# Mutating a nanobody against a Clostridiaceae protein

The target is a glycosyl hydrolase 115 C-terminal domain-containing protein from Clostridiaceae.

Target sequence: MDVAIKFPICNIIACEDIAINSEQKMYICNPFTGSSGKIMKRFFTYTVIQGIPNGEQIFKIQLLDSGNKLVKQTDETKVKVEENLIRAKTQWTNIMFQQSGEHSLRVLLKCNNFFEVIGSSNLYIK

Starting nanobody, numbered sequentially: DVQLVESGGGLVQPGGSLRLSCAASGRTISRSVMGWFRQAPGKAREFVVAINGNGRTYDAVSLEGRFTISRDNAKNTVYLQINSLRPEDTAVYYCASSPLGPYDILILADDYDYWGQGTLVTVSS

In silico complex, binder last:
């Protein structure tokens, strides 16, 4: 059946820096999909959630290792959404990976009292 | 260069309310993300609530909605309304700012560029 599915589209990109110039234009500097080492002293993620319902929404971002174990996550944040949109800049510091392989960044939105993964990006750690 | 000055802290009873102010200079708050953080003795600085340049607010779920941010663009000032005060709310409260104007969410303290000196709130029985 043709059923309209109302769920958000979410993109998350890892990068070395996020800068904003005097005209309030954002620059995502040196995006990446992995690391040659297991220690990342600092990196950023930029997250865009589109088509999210207006009103109060609760989200968080998680970094998981290759065994799907939590490395680090943000606090749960409640946002008064307008224009069906969330944009978030997050700085990650002092991340030490215990395993090589495909790690993941996940964006979770609270739906009906449960968190659902609405987007992800992989990070390969050598 | 941005300066942020908090005021309004003091001694309050449990269950009471308090309003803190943060006067900004050097940058218009409608072009900034403005946030409130707090730090209790011996603890890390904790996110409370923020408002972006477009007027969208976001807050920490763990604080159960007891903290409300508002702003007055004409006075270039943001406010923190704290309701149903508890002894664990005792902390130095800091105002923070970043020039990330149209972007909605700065989650962590490290994302904020400018900080005030703080104002102490003490909740006693």
């Amino acid at each position: 059946m043709d059923v309209a599915i109302k769920f958000p589209i979410c993109n998350i990109i890892a990068c070395e820096d996020i800068a904003i110039n005097s005209e309030q234009k954002m620059y995502i500097c040196n995006p990446f999909t992995g690391s040659s080492g297991k220690i990342m002293k600092r990196f950023f993620t930029y997250t865009v959630i589109q088509g999210i319902p207006n009103g109060e929404q609760i989200f968080k971002i998680q970094l998981l290792d290759s065994g799907n174990k939590l490395v680090k996550q943000t606090d749960e944040t409640k946002v008064k959404v307008e224009e069906n949109l969330i944009r978030a800049k997050t700085q990650w510091t002092n991340i030490m990976f215990q395993q090589s392989g495909e790690h993941s960044l996940r964006v979770l939105l609270k739906c009906n009292n449960f968190f659902e993964v609405i987007g992800s990006s992989n990070l390969y750690i050598k | 260069d941005v300066q942020l000055v908090e005021s309004g802290g003091g001694l309050v009873q449990p269950g009471g309310s308090l309003r803190l102010s943060c006067a900004a200079s050097g940058r218009t708050i409608s072009r900034s993300v403005m946030g409130w953080f707090r730090q209790a003795p011996g603890k890390a600085r904790e996110f409370v609530v923020a408002i972006n340049g477009n007027g969208r607010t976001y807050d920490a779920v763990s604080l159960e909605g007891r903290f409300t941010i508002s702003r007055d663009n004409a006075k270039n000032t943001v406010y923190l309304q704290i309701n149903s005060l508890r002894p664990e709310d005792t902390a130095v409260y800091y105002c923070a700012s970043s020039p990330l104007g149209p972007y909605d969410i700065l989650i962590l303290a490290d994302d904020y560029d400018y900080w005030g000196q703080g104002t102490l709130v003490t909740v006693s029985s």

Every structure and effect on binding described here is a computer prediction, not a measurement.

## R56Q, Y58F and L108N

In the binder's CDR2 loop, Arg56 forms a salt bridge with target Glu82, and Tyr58 rests against target Thr77 and Val79. Leu108, in CDR3, grazes target Thr90 and Gln91.

Together, the mutations are expected to enhance affinity, so this mutant becomes the template, the design that new mutants are built on and compared with. Gln56 hydrogen-bonds to the target backbone at Glu82 and Leu85, Phe58 stays on Val79, and Asn108 skims Gln91. Binder Asp104 gains a hydrogen bond to target Tyr46, while binder Tyr103 loses packing. The new bonds may outweigh the lost salt bridge, but no single mutation can be credited.

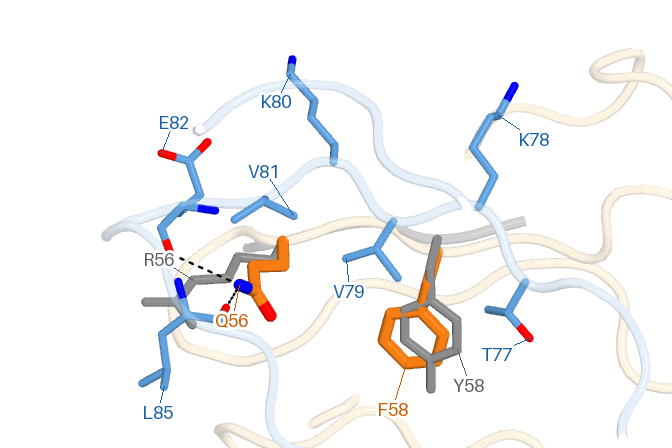
R56Q and Y58F beside target Thr77, Val79, Glu82 and Leu85, with old side chains gray, new ones orange and target residues blue. These views use one predicted model apiece and draw its polar contacts as dashes; a bond that most other predictions lack is treated as absent in the text.

## D59Y and D110N

Binder Asp59, in CDR2, holds target Lys78 through a backbone hydrogen bond, packing and a salt bridge. Asp110, in CDR3, only brushes target Gln91.

The predicted effect is negative, and the template stays. Tyr59 keeps just the backbone bond, while Asn110 remains peripheral. Losing the charge pair is the likely cost.

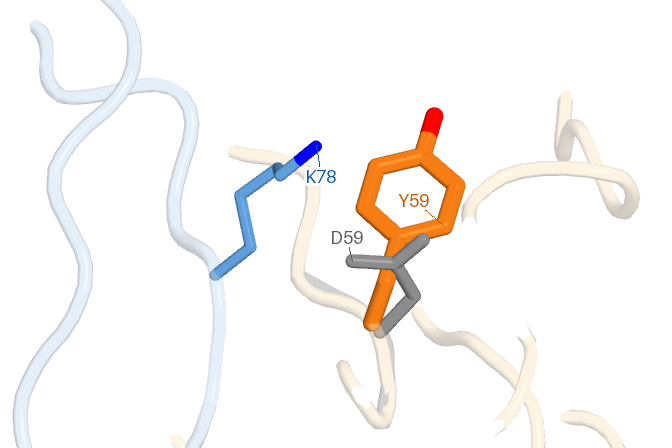
D59Y next to target Lys78.

## L100V

Leu100, in CDR3, leans on target Ile20.

Valine is expected to reduce affinity and is not kept. It still reaches Ile20, and binder Tyr103 gains contact with target Leu85, so the contacts offer no clear explanation.

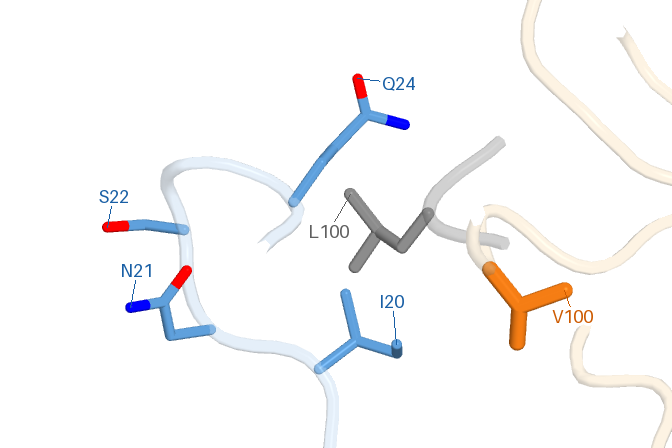
L100V near target Ile20 and Gln24.

## F58S, I105V and L106V

Binder Phe58 covers target Val79. In CDR3, Ile105 sits against target Val79, Arg87 and Ala88, and Leu106 lies along target Lys89.

A large drop in affinity is predicted, leaving the template unchanged. Ser58 still meets Val79, but Val105 loses its packing against Arg87 and Val106 has no stable partner. Binder Gln56 also loses its bond to target Glu82. Shrinking these side chains together probably buries less nonpolar surface.

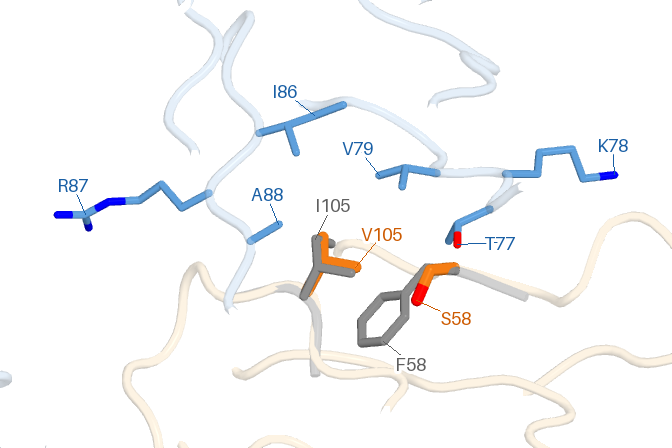
I105V and F58S with target Val79, Arg87 and Ala88.

## I105V

This mutant shortens only binder Ile105, which contacts target Val79, Arg87 and Ala88 and pairs with the target backbone at Arg87 and Lys89.

Predicted affinity is about the same, and the template keeps isoleucine. Valine preserves the backbone bonds and gives up only the packing against Arg87. The previous loss therefore seems to require F58S, L106V or both.

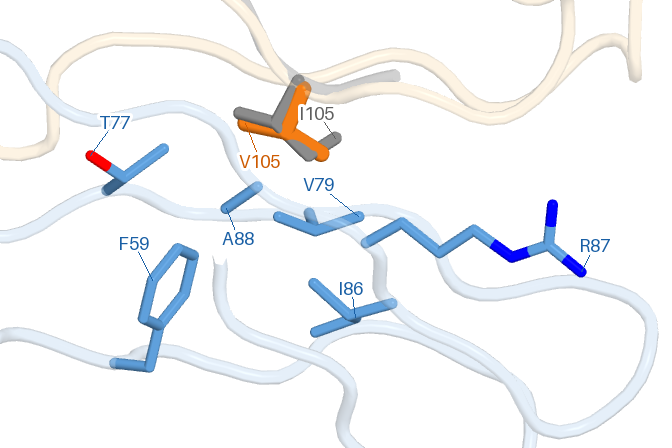
I105V among target Phe59, Val79, Arg87 and Ala88.

## D59Y

Binder Asp59, the salt-bridge partner of target Lys78, now changes alone.

The predicted effect is strongly negative, so aspartate stays. Tyr59 retains the backbone bond and packing but cannot form the salt bridge, and binder Gln56 loses its bond to target Glu82. Both mutants with Tyr59 suggest that Lys78 needs an opposite charge here.

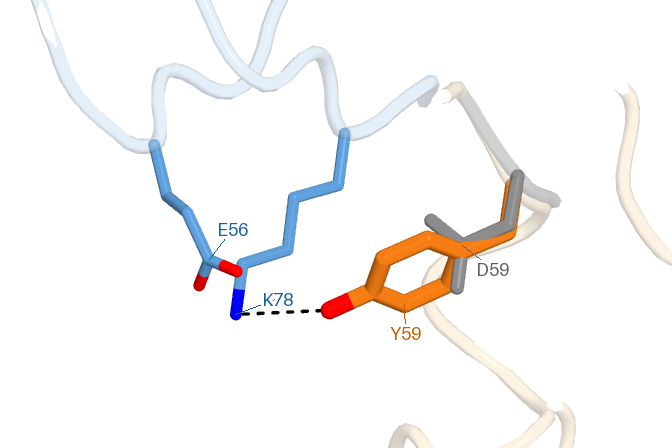
D59Y with target Glu56 and Lys78.

## Q56R and L106A

Binder Gln56 touches target Val79, Val81 and Glu82 and bonds to the target backbone at Glu82 and Leu85. Binder Leu106 flanks target Lys89.

This pair is expected to reduce affinity sharply and is dropped. Arg56 gains a salt bridge with target Glu83 but loses the Leu85 bond, and Ala106 hardly reaches Lys89. Despite new bonds to target Gln24, binder Ile105 leaves Val79 and binder Asp111 loses its salt bridge with Lys89. Leucine may help position that lysine, though either mutation could be responsible.

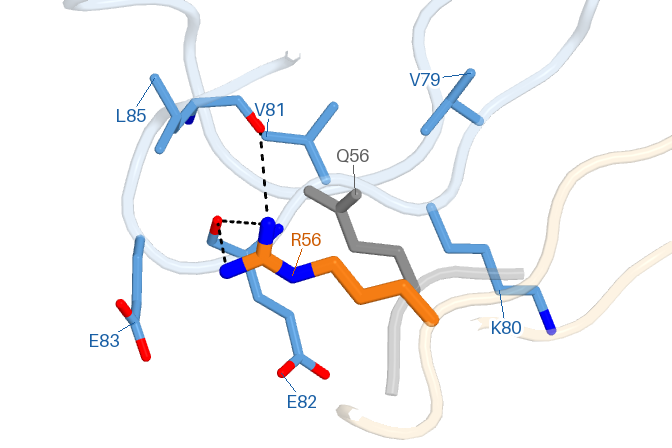
Q56R near target Val81, Glu82, Glu83 and Leu85.

## R31T

Arg31, in CDR1, makes only glancing contact with target Gln24.

The predicted effect is neutral, and the template stands. Thr31 is just as marginal, which suggests that this position contributes little.

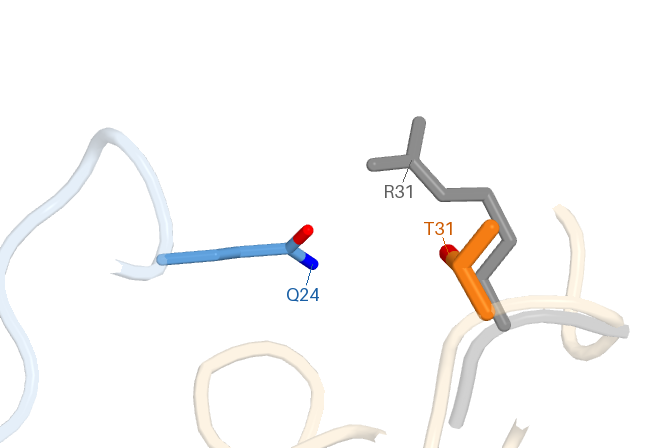
R31T beside target Gln24.

## D104T and N108L

In CDR3, Asp104 touches and hydrogen-bonds to target Tyr46, while Asn108 skims target Gln91.

Affinity is expected to fall, so neither mutation is kept. Thr104 loses Tyr46 and only grazes target Arg87 and Lys89. Leu108 settles against Gln91, and binder Tyr103 picks up target Glu83 and Leu85. These gains may not repay the loss of the aspartate's interactions.

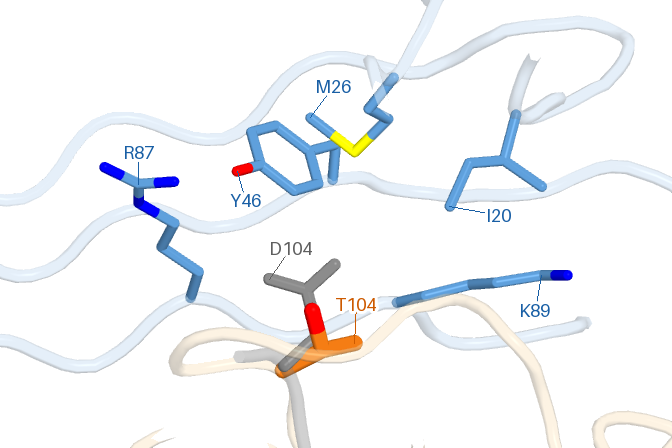
D104T with target Tyr46, Arg87 and Lys89.

## T57Y, F58K and D104H

Thr57, in CDR2, pairs its backbone with that of target Lys80. Binder Phe58 and Asp104 engage target Val79 and Tyr46, respectively.

The predicted effect is strongly negative, and the template is retained. The nanobody can no longer be placed reliably on the target, so there are no new contacts to interpret.

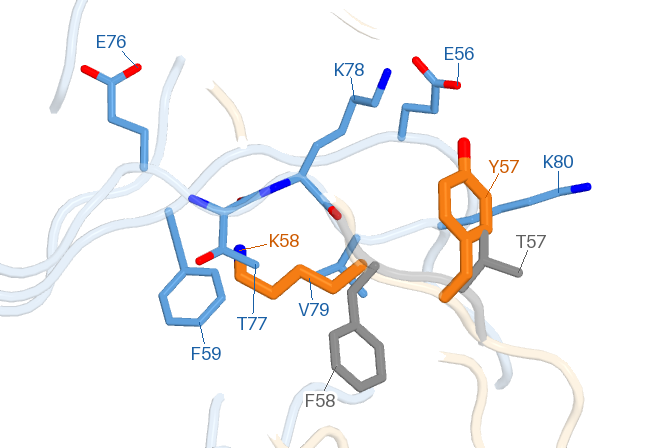
T57Y and F58K, laid onto the template's pose, near target Thr77, Val79 and Lys80.

## F58G

This mutation removes the side chain of binder Phe58, whose ring lies on target Val79.

It is expected to reduce affinity greatly and is discarded. No dependable binding pose emerges. Glycine both removes packing surface and makes the backbone more flexible, and either could undermine CDR2's pairing with the target strand.

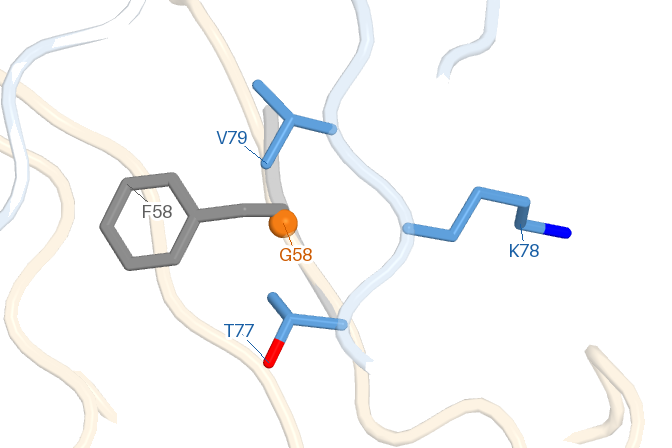
F58G with target Thr77, Lys78 and Val79.

## T57Y, L100M and Y103D

Binder Thr57 bonds to the backbone of target Lys80. In CDR3, Leu100 contacts target Ile20, and Tyr103 just reaches target Arg87.

Predicted affinity declines, and the template is unchanged. Yet Tyr57 adds packing against Lys80, Met100 keeps Ile20, and Asp103 forms a salt bridge with Arg87. The contacts do not explain the loss, although stripping water from a new charge can cost more than a salt bridge returns.

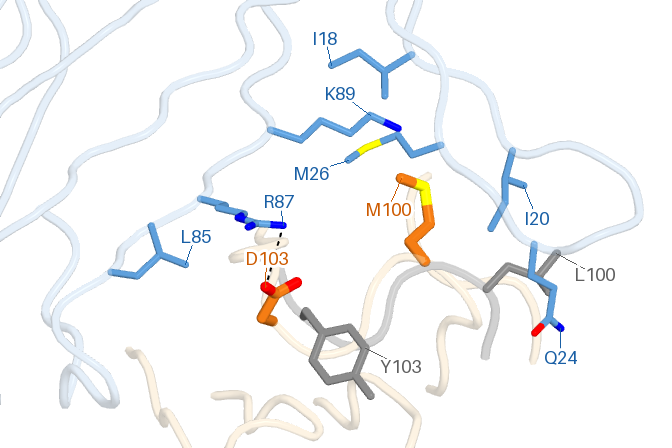
L100M and Y103D near target Ile20, Met26 and Arg87.

## P102R and Y103F

Pro102, in CDR3, rests on target Gln24, and its neighbor Tyr103 lightly touches target Arg87.

The predicted effect is positive, and this mutant becomes the template. Arg102 has no consistent target partner, and Phe103 still only brushes Arg87. The gain is not evident from the contacts, and may reflect a change in the loop's preferred shape.

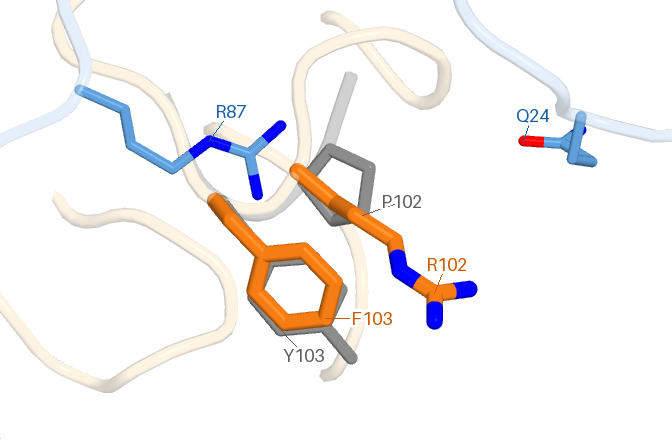
P102R and Y103F with target Gln24 and Arg87.

## G55S

Gly55, in CDR2, is scarcely in contact with target Glu82.

No appreciable change in affinity is expected, so glycine stays. Ser55 remains at the margin, which probably explains the tolerance, while binder Gln56 gains packing against target Val79.

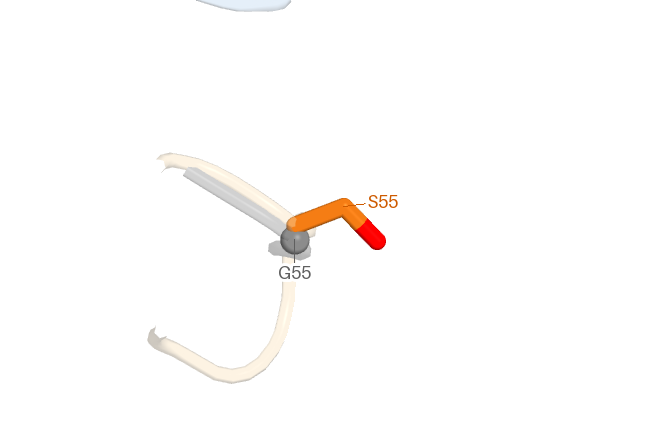
G55S, with no target residue close enough to be drawn.

## F58G, D110S and D111N

Binder Phe58 sits on target Val79. In CDR3, Asp110 grazes target Gln91, and Asp111 forms a salt bridge with target Lys89.

The combination is expected to reduce affinity severely and is not carried forward. Its pose is too uncertain to read. F58G did similar damage alone in the previous template, so this mutant says little about the aspartates.

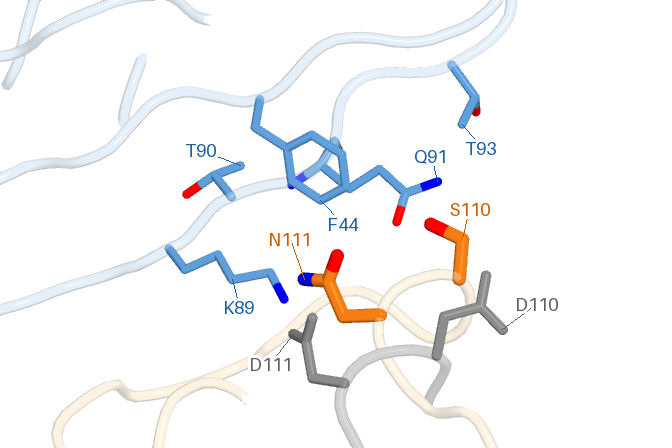
D110S and D111N near target Lys89 and Gln91.

## T57F, F58T and D110Q

Binder Thr57 pairs with the backbone of target Lys80, binder Phe58 covers target Val79, and binder Asp110 skims target Gln91.

The predicted effect is strongly negative, and the template holds. No reliable pose is found. The cause is not isolated, but the result fits a pattern: every mutant lacking a ring at binder position 58 has fared much worse.

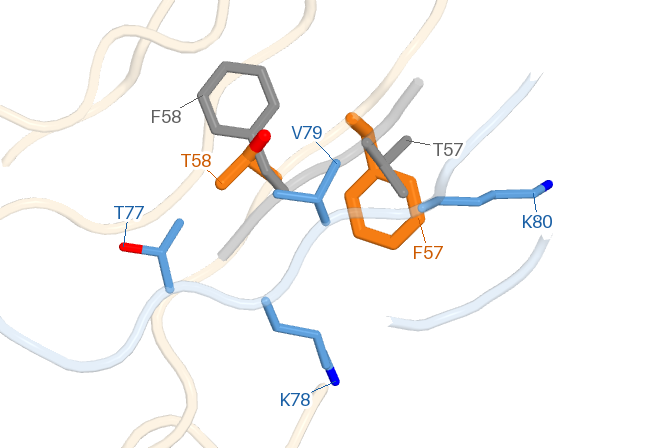
T57F and F58T along target Thr77 to Lys80.

## N108T

Binder Asn108 lies at the edge of the interface, faintly touching target Gln91.

Threonine leaves predicted affinity essentially unchanged and is not adopted. Its contact with Gln91 is equally faint, so either small polar residue appears to serve.

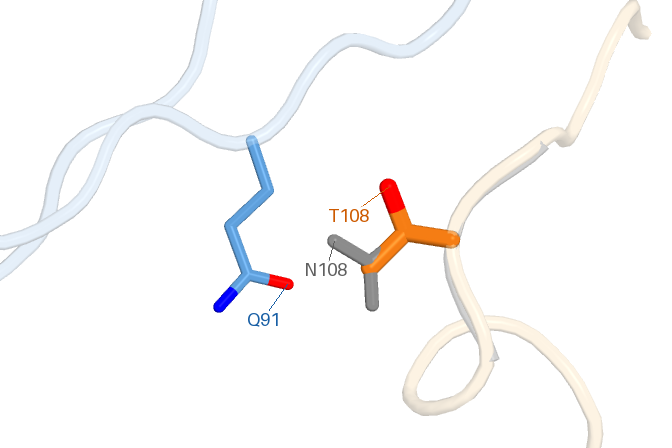
N108T beside target Gln91.

## F58H

Binder Phe58, resting on target Val79, is exchanged for a smaller, more polar ring.

The mutation is expected to enhance affinity and joins the template. His58 contacts target Thr77 as well as Val79, and binder Phe103 gains target Ile18 and Met26. In exchange, binder Gln56 loses its bond to target Leu85, binder Asp104 loses its hydrogen bond to target Tyr46 and salt bridge with target Arg87, and binder Arg102 approaches the like-charged Arg87. A compact polar ring may suit the mixed threonine and valine surface. However, the original tyrosine touched both residues too, so the repacking of CDR3 may also matter.

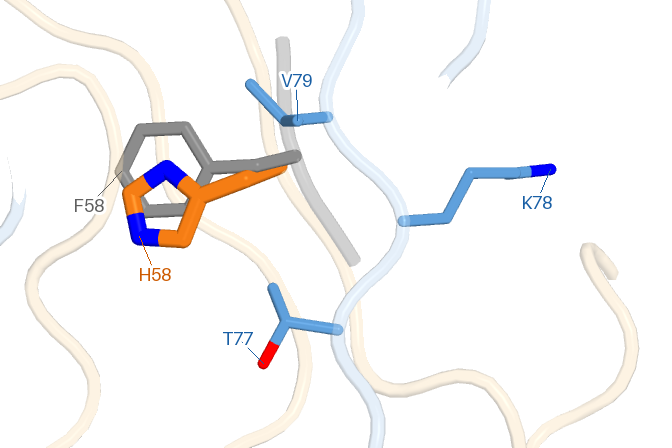
F58H with target Thr77, Lys78 and Val79.

## The final design: R56Q, Y58H, P102R, Y103F and L108N

This last template is the best design overall, with a confidently modelled interface and a predicted affinity far above that of the starting nanobody.

Final sequence: DVQLVESGGGLVQPGGSLRLSCAASGRTISRSVMGWFRQAPGKAREFVVAINGNGQTHDAVSLEGRFTISRDNAKNTVYLQINSLRPEDTAVYYCASSPLGRFDILINADDYDYWGQGTLVTVSS

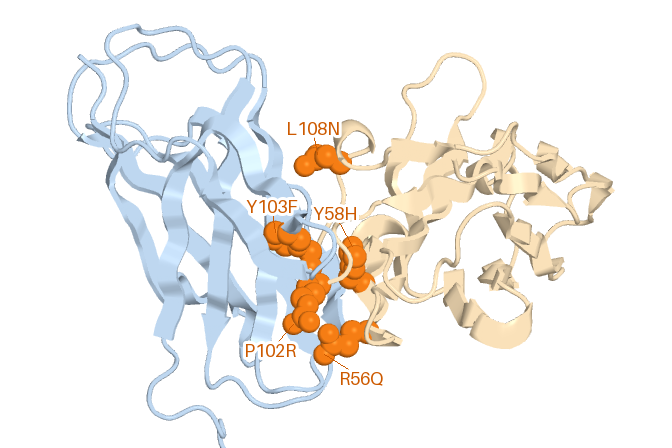
The final complex, with the target pale blue, the binder pale orange and side chains that differ from the start as orange spheres.

## What this target wants from a binder

The predictions favor a binder that pairs its backbone with two target segments. Binder Thr57, Asp59 and Val61 bond to target Lys80, Lys78 and Glu76, while binder Asp104 and Ile105 run along target Arg87 to Lys89.

The clearest side-chain preferences are in CDR2: a ring at position 58 over target Val79, with histidine preferred to phenylalanine, and a negative charge at 59 facing target Lys78. In CDR3, leucine is favored over valine at 100, and either isoleucine or valine serves at 105. Binder Gln56, Arg102, Phe103, Asp104 and Leu106 are supported only by combined mutations. Binder positions 31, 55 and 108 tolerate the small polar replacements tried.

The predictions argue against removing the ring at 58 or the charge at 59, and suggest caution in shortening Leu106. They also give no reason to chase salt bridges for their own sake, since mutants that gain one can still lose predicted affinity.